User: The target is a CoA-binding protein from Ignavibacterium sp.

Target sequence: MNSKISIDSFLSKKNIAVVEVSSKGKGFGTAVFSHLKKNEFNVFGVNINGGIYENEKLYKSLTLMPEKIDAVVTVVPSVETEKVITEANELRIKDIWMQ

Starting nanobody, numbered sequentially along the chain: QVQLVESGGGLVQAGGSLRLSCAASGFTSSNAIFGWYRQAPGKEREFVAAILSTDPIGYYADSVKGRFTISRDNAKNTVYLQMNSLKPEDTAVYYCAVLLFSFSGGLTIELYWGQGTQVTVSS

In silico complex, binder last:
Amino acid sequence: MNSKISIDSFLSKKNIAVVEVSSKGKGFGTAVFSHLKKNEFNVFGVNINGGIYENEKLYKSLTLMPEKIDAVVTVVPSVETEKVITEANELRIKDIWMQ
Amino acid sequence: QVQLVESGGGLVQAGGSLRLSCAASGFTSSNAIFGWYRQAPGKEREFVAAILSTDPIGYYADSVKGRFTISRDNAKNTVYLQMNSLKPEDTAVYYCAVLLFSFSGGLTIELYWGQGTQVTVSS
């Protein structure tokens, strides 16, 4: 099962939320977060419990983030992922990538 | 055409070790995340471990941290999963996966899966 998403960043920098990022450096989502941050994307991590990863605040929800989120990336669904996807749909975020 | 081929599975007694390999082809990428997932009968596929092609830091599920080690050989385009202190609950089909990133003209993310290799841990 293969999937692909393209996020257009040509005209402006995109704010990307990654679901979920672990404060303990665990999970595939944390690997995605780290990779995008190293490549200078504006990324924000979601963790239902909040916390900090590599001096970056983790947010419990999309509406708590300091910027409007343009895209949501999830790699491994969970119960918490479902809540964030519902929130993203309510916020009319068009670019949602799910595994 | 991207292909991932797992090998190294088999039958092992609890407490034993196995090393899985995933040979990747069809891409040359400095922007990849390799991963291992597993699926036991009647369960959903779950994350095991991940590693970036450019960074030796591994990412692990809680259930395997301290017992499993992910590593890579970029020259062979191959990723490995060293599984130590195996338990019956580690019994599953193990799948290799790769997440390919492209930053030219925007952000593109592609996910590819291998066909899987069976690991059976007997008590």
């Amino acid at each position: 099962m293969n999937s692909k998403i393209s996020i257009d960043s040509f005209l402006s920098k995109k704010n990307i939320a990654v679901v979920e990022v672990s404060s303990k450096g665990k999970g595939f989502g944390t690997a995605v977060f780290s990779h995008l941050k190293k490549n200078e994307f504006n990324v924000f991590g979601v963790n239902i419990n909040g916390g900090i990863y590599e001096n970056e605040k983790l947010y419990k929800s999309l509406t708590l983030m300091p910027e409007k989120i343009d895209a949501v990336v999830t790699v491994v669904p969970s119960v918490e992922t479902e809540k964030v996807i519902t929130e993203a749909n309510e916020l009319r975020i068009k670019d949602i990538w799910m595994q | 055409q991207v292909q991932l081929v797992e090998s190294g599975g088999g039958l092992v007694q609890a407490g034993g070790s196995l090393r899985l390999s995933c040979a990747a082809s069809g891409f040359t990428s400095s922007n990849a995340i390799f991963g291992w997932y597993r699926q036991a009968p009647g369960k959903e596929r779950e994350f095991v471990a991940a590693i970036l092609s450019t960074d030796p830091i591994g990412y692990y599920a809680d259930s395997v941290k301290g017992r499993f080690t992910i590593s890579r050989d970029n020259a062979k385009n191959t990723v490995y999963l060293q599984m130590n202190s195996l338990k019956p609950e580690d019994t599953a089909v193990y799948y290799c996966a790769v997440l390919l990133f492209s930053f030219s003209g925007g952000l593109t993310i592609e996910l590819y899966w291998g066909q899987g290799t069976q690991v059976t841990v007997s008590s």

Every structure and binding effect here is computed, not measured.

How would binding shift if the binder took on Ile33 to Gln and Gly106 to Asp?

Advisor: It would likely weaken sharply. Ile33, in CDR1, rests against the target's Phe28, Ala31, Val32 and His35, while Gly106, in CDR3, only grazes target Ser9. The variant has no reliable modelled pose. A polar amide may suit that largely hydrophobic patch poorly, though either substitution could be responsible.

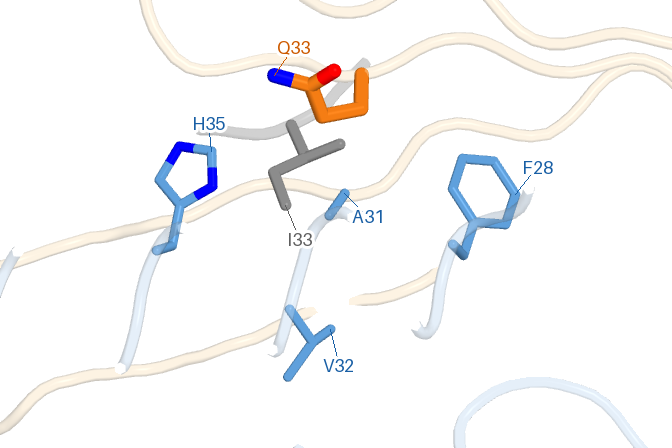
Ile33 to Gln near target Phe28, Ala31, Val32 and His35, with the old side chain gray, the new one orange and target residues blue. Throughout, dashed lines are the polar contacts of just the one model drawn; some don't hold up in repeat predictions, and the text doesn't count them.

User: Is the variant with Phe101 to Trp and Leu111 to Gln predicted to strengthen or weaken binding?

Advisor: Predicted to weaken it greatly. In CDR3, Phe101 lies against target Val32, His35 and Leu36, and Leu111 touches target Gln99 while its backbone hydrogen-bonds to Ser3. No dependable pose emerges, so extra bulk at 101 and added polarity at 111 both remain suspects.

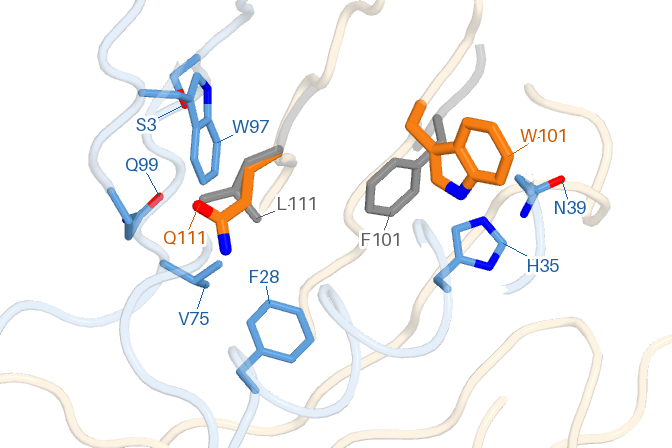
Phe101 to Trp and Leu111 to Gln, overlaid on the earlier pose, near target Ser3, His35 and Gln99.

User: What is the expected affinity change for Asn31 to Leu?

Advisor: A decrease. Asn31, in CDR1, sits against target His35, and with leucine the binder cannot be placed with confidence. A small polar group may be the better neighbor for that histidine.

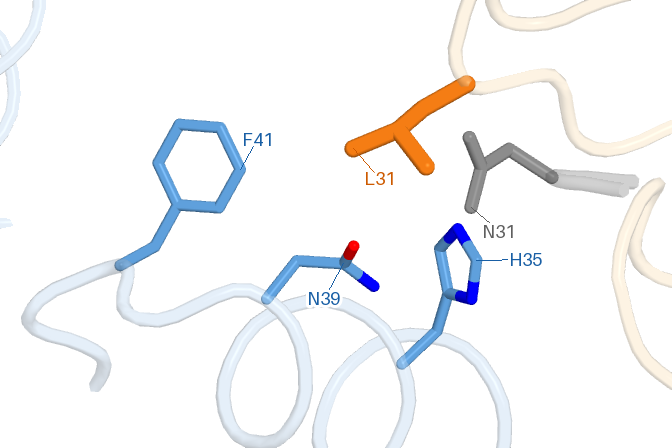
Asn31 to Leu beside target His35, Asn39 and Phe41.

User: What is the net effect of Leu99 to Pro with Phe103 to Tyr?

Advisor: A large predicted loss in binding. The binder's Leu99 contacts target Phe28, and its Phe103 meets Asn39 and Phe41. The variant's pose is uncertain. Proline removes a backbone hydrogen-bond donor and could distort the base of CDR3, but tyrosine's added hydroxyl may also matter.

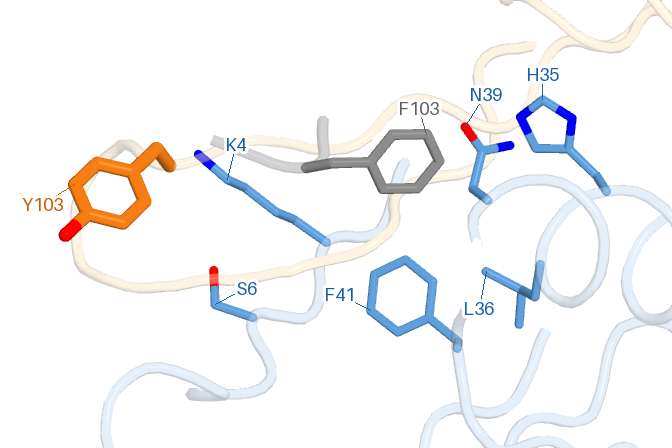
Phe103 to Tyr, overlaid on the earlier pose, near target Asn39 and Phe41.

User: Evaluate the effect of Ile109 to Phe and Leu111 to Pro on affinity.

Advisor: Predicted affinity falls steeply. The backbones of Ile109 and Leu111 pair with target Ile5 and Ser3, as in a beta sheet, and the Ile109 side chain nestles against Val73 and Trp97. No trustworthy pose remains. Proline could break the pairing, and phenylalanine could crowd the site.

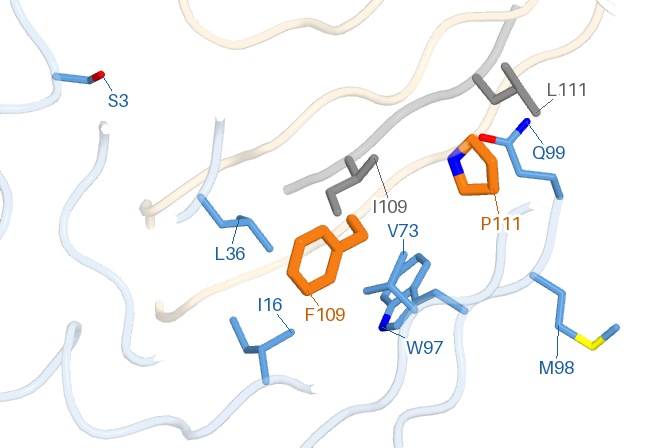
Ile109 to Phe and Leu111 to Pro near target Ser3, Val73 and Trp97.

User: Does Leu52 to Glu show enhanced affinity over the best design so far?

Advisor: Yes, the predicted affinity is enhanced. Leu52, in CDR2, simply leans on target His35. Glutamate keeps that contact, hydrogen-bonds to the histidine and forms a salt bridge with Lys38, so an acid appears to suit this polar face of the helix. The binder's Asn31 also gains a hydrogen bond to His35, and its Trp113 reaches Val76. Glu52 is carried forward.

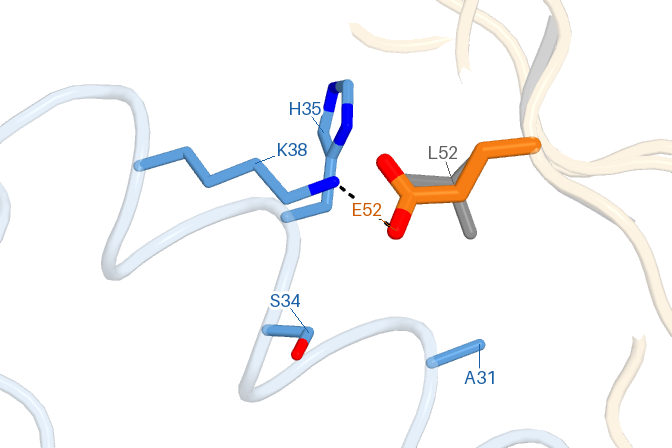
Leu52 to Glu beside target Ser34, His35 and Lys38.

User: How would binding shift with Glu52 to Pro and Leu111 to Ala?

Advisor: It would probably not shift. Proline gives up the bonds to target His35 and Lys38. Ala111 keeps the backbone bond to Ser3 and touches Met98 instead of Gln99, while the binder's Leu99 loses target Val75. The contacts don't explain the tie, which suggests that Glu52 is not indispensable. Neither substitution is kept.

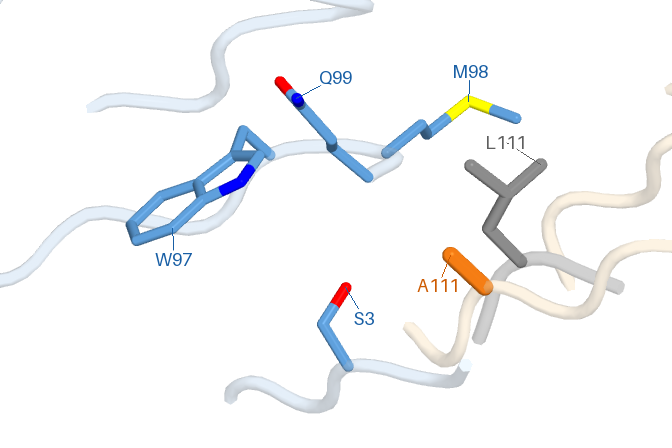
Leu111 to Ala near target Ser3, Met98 and Gln99.

User: Are Phe34 to Lys and Leu107 to His predicted to strengthen or weaken binding?

Advisor: Predicted to weaken it. Phe34, in CDR1, only brushes target Phe28, and lysine finds no lasting partner. His107, in CDR3, retains leucine's backbone bond to Ile7 and its contacts with Ile7 and Phe41, but loses Leu36. A polar ring may fit that greasy patch less well, or the lysine may unsettle the nanobody's fold.

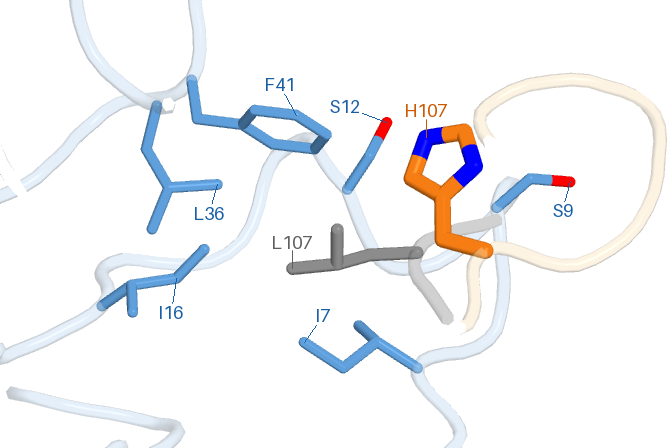
Leu107 to His near target Ile7, Leu36 and Phe41.

User: What affinity change is expected for Asn31 to Arg with Leu99 to Phe?

Advisor: A large decrease. Asn31 hydrogen-bonds to target His35, and Leu99 fits against Phe28 and Val75. Both replacements are bulkier and might crowd these sites, but the modelled pose is too uncertain to tell.

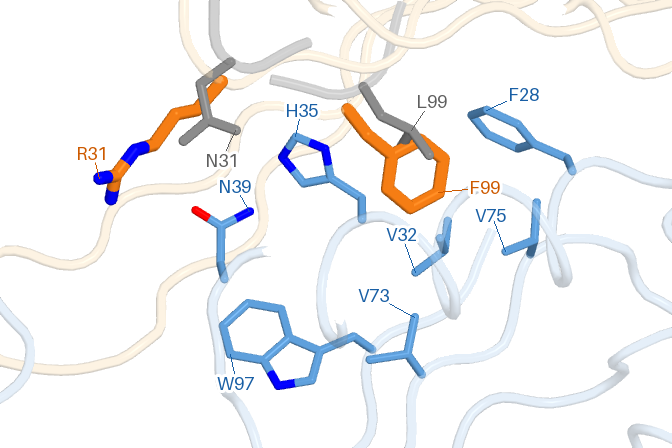
Asn31 to Arg and Leu99 to Phe near target Phe28, His35 and Val75.

User: What is the net effect of altering the best design so far with Phe34 to Leu and Leu99 to Pro?

Advisor: A heavy predicted loss. Phe34 has only a glancing contact with target Phe28, whereas Leu99 engages both Phe28 and Val75. The variant finds no convincing pose. Both variants with Pro99 fare badly, which points toward the proline, although it never appears alone.

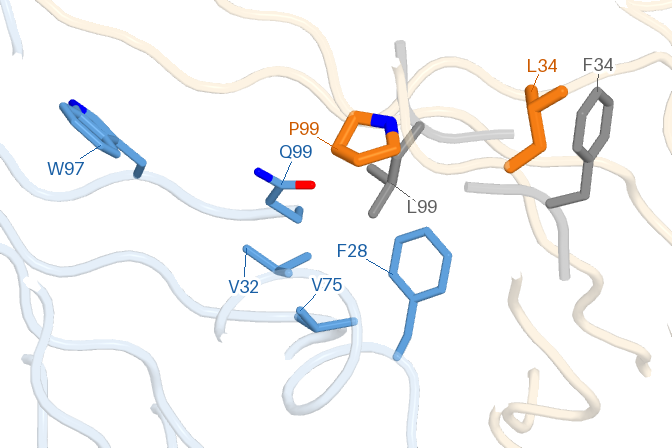
Phe34 to Leu and Leu99 to Pro near target Phe28 and Val75.

User: Evaluate the effect of Leu99 to Met and Leu111 to Met.

Advisor: Predicted affinity increases. Met99 keeps target Phe28 and trades Val75 for Val32. Met111 keeps target Gln99 and adds Phe28 and Val75, though the backbone bond to Ser3 is not seen here. Long, flexible, nonpolar side chains plausibly fill this hydrophobic surface better, but the credit belongs to the pair. The binder's Glu52 also gains a hydrogen bond to Ser34, and its Trp113 meets target Gln99. Both methionines are carried forward.

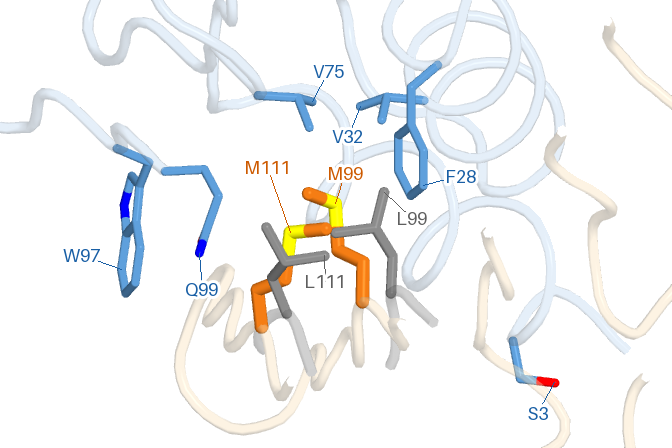
Leu99 to Met and Leu111 to Met near target Phe28, Val32, Val75 and Gln99.

User: Does the variant with Ala32 to Tyr and Leu100 to Ile show enhanced affinity?

Advisor: Yes, it is predicted to bind more tightly. The binder's residue 32, in CDR1, only skims target His35 before and after, and residue 100, in CDR3, has no persistent target contact either way. The contacts don't account for the gain, though an effect on loop shape is possible. Both substitutions join the best design so far.

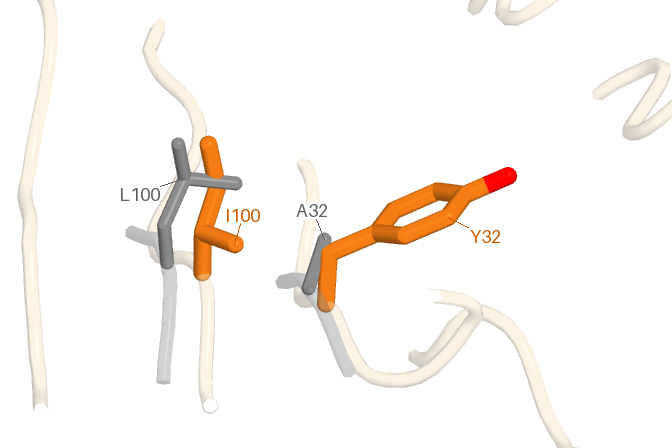
Ala32 to Tyr and Leu100 to Ile, with no target residue close enough to be drawn.

User: How would binding shift if the binder took on Ile33 to Tyr and Gly106 to Ala?

Advisor: It would likely weaken a great deal. Tyr33 keeps target Phe28, Ala31 and His35 but loses Val32, and Ala106 settles against Asp8, where glycine lightly touched several residues. The whole binder shifts: its Phe47 and Ala50 leave Phe28, and Glu52 loses its bond to Ser34. New contacts, from Glu44 to target Ser78 and Val79 and from Phe47 to Lys26, apparently don't compensate. Tyrosine may be too large here, though its effect isn't isolated.

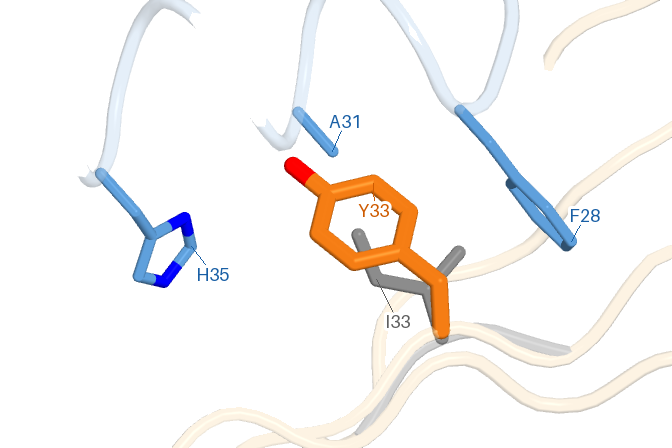
Ile33 to Tyr near target Phe28, Ala31 and His35, with the old binder overlaid on the new pose.

User: Are Phe101 to Asn and Leu107 to Trp predicted to strengthen or weaken binding?

Advisor: Predicted to weaken it severely. Phe101 covers target His35 and Leu36, and Leu107 sits among Ile7, Leu36 and Phe41. No credible pose is found. Asparagine would remove hydrophobic cover and tryptophan could overfill the neighboring space, so either may contribute.

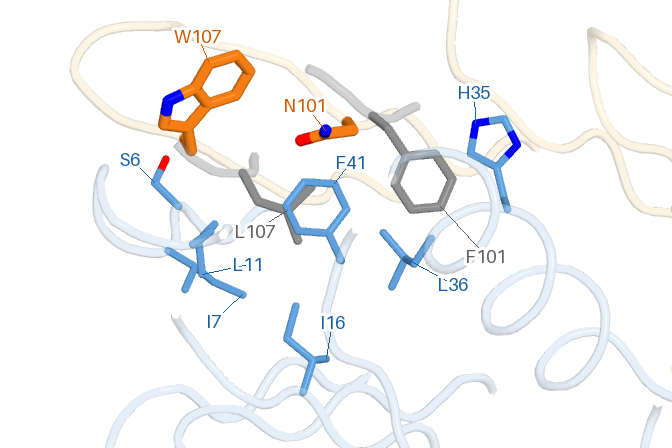
Phe101 to Asn and Leu107 to Trp, overlaid on the earlier pose, near target Ile7, His35, Leu36 and Phe41.

User: What is the expected affinity change for Gly106 to Pro?

Advisor: None to speak of. Glycine lightly touches target Ile7, Asp8, Ser9 and Leu11. Proline meets Phe10, while the binder's Leu107 loses Leu36, perhaps an even trade. Glycine stays, but it seems inessential, which leans suspicion toward position 33 in the earlier paired substitutions.

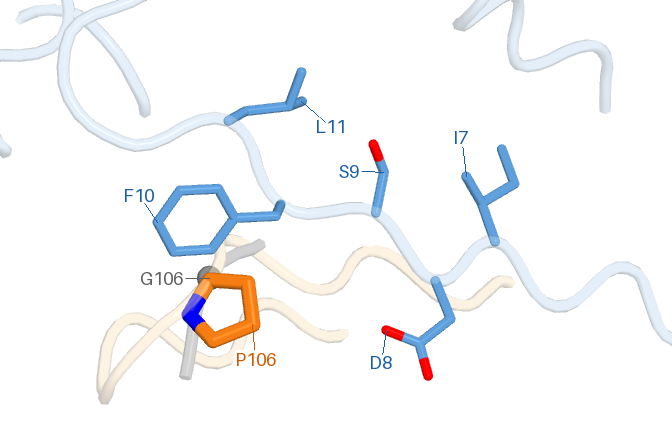
Gly106 to Pro beside target residues Ile7 through Leu11.

User: What is the net effect of Phe101 to Met?

Advisor: No net effect on predicted binding. Methionine contacts target His35 and Leu36 just as phenylalanine does, although the binder's Ile33 loses His35 and its Leu107 loses Ile7. The site seems to accept a hydrophobic group of similar size without a ring. Phe101 stays.

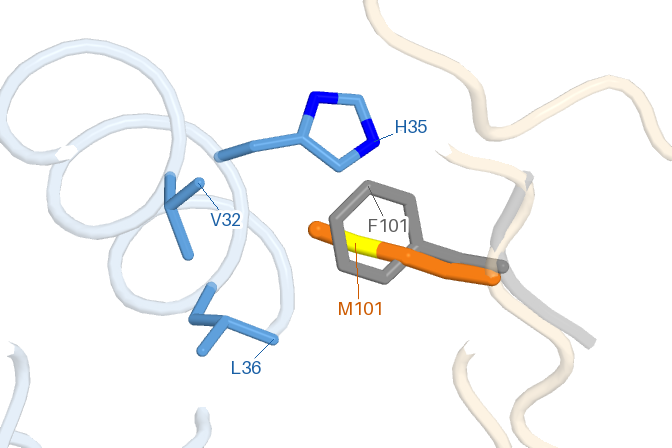
Phe101 to Met near target Val32, His35 and Leu36.

User: Evaluate the effect of Gly105 to Gln.

Advisor: There is no discernible effect on predicted affinity. This CDR3 glycine grazes target Asp8 and Ser9, and glutamine is just as loosely engaged with Ile7 and Ser9. The position probably has little to grip, and the substitution is not kept.

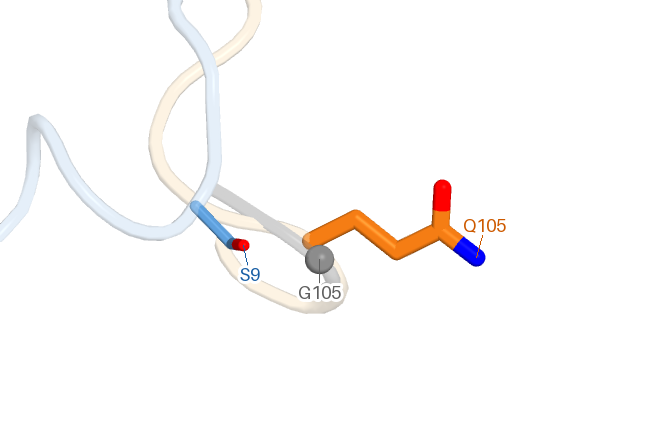
Gly105 to Gln beside target Ser9.

User: Does the variant with Glu52 to Trp and Thr108 to Gln show enhanced affinity?

Advisor: No, predicted affinity is greatly diminished. Glu52 bonds to target Ser34, His35 and Lys38, while Thr108, in CDR3, lies against Lys4 and hydrogen-bonds to Ser6. The variant has no well-defined pose. Since a variant with Pro52 holds level without those glutamate bonds, tryptophan's bulk or the change at 108 seems the likelier cause.

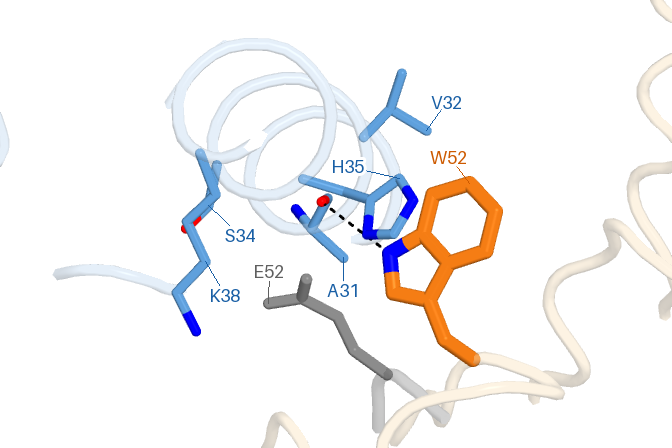
Glu52 to Trp near target Ser34, His35 and Lys38.

User: Which design is best overall, and what does this target want from a binder?

Advisor: The best carries Ala32 to Tyr, Leu52 to Glu, Leu99 to Met, Leu100 to Ile and Leu111 to Met. It is predicted to bind far better than the starting nanobody, with a confidently modelled interface.

Final sequence: QVQLVESGGGLVQAGGSLRLSCAASGFTSSNYIFGWYRQAPGKEREFVAAIESTDPIGYYADSVKGRFTISRDNAKNTVYLQMNSLKPEDTAVYYCAVMIFSFSGGLTIEMYWGQGTQVTVSS

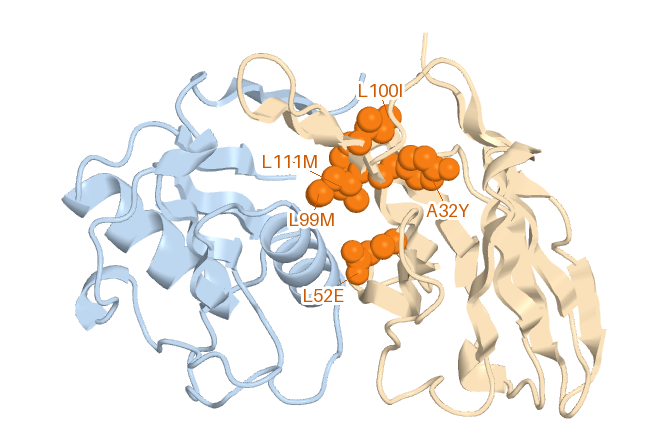
The whole final complex, with the target pale blue, the binder pale orange and the side chains that differ from the start as orange spheres.

The predictions favor a hydrophobic center around target Phe28, covered by the binder's Ile33, Tyr37, Phe47, Ala50, Met99 and Met111. Compact isoleucine suits position 33, and flexible methionines work together at 99 and 111.

They also favor CDR3 running along the target's N-terminal strand, with the backbones of 107, 109 and 111 bonded to Ile7, Ile5 and Ser3 in the final model. Leu107 and Ile109 supply aliphatic side chains toward target Leu36, Phe41, Val73 and Trp97, and Thr108 bonds to Ser6. Nearby, position 101 takes phenylalanine or methionine, and Phe103 meets target Asn39 and Phe41.

The helix's polar face is best met by polar partners: Asn31 for target His35, and Glu52 for Ser34, His35 and Lys38, with the binder's Asp55 also pairing with Lys38. Positions 105 and 106 show some tolerance, and Tyr32 with Ile100 helps for reasons the contacts don't reveal.

The predictions disfavor leucine at 31. With less certainty, because these substitutions come in pairs, they also argue against proline at 99 or 111, larger aromatics at 33, 52, 99, 101, 107 or 109, and polar side chains at the hydrophobic positions 33, 101, 107 and 111.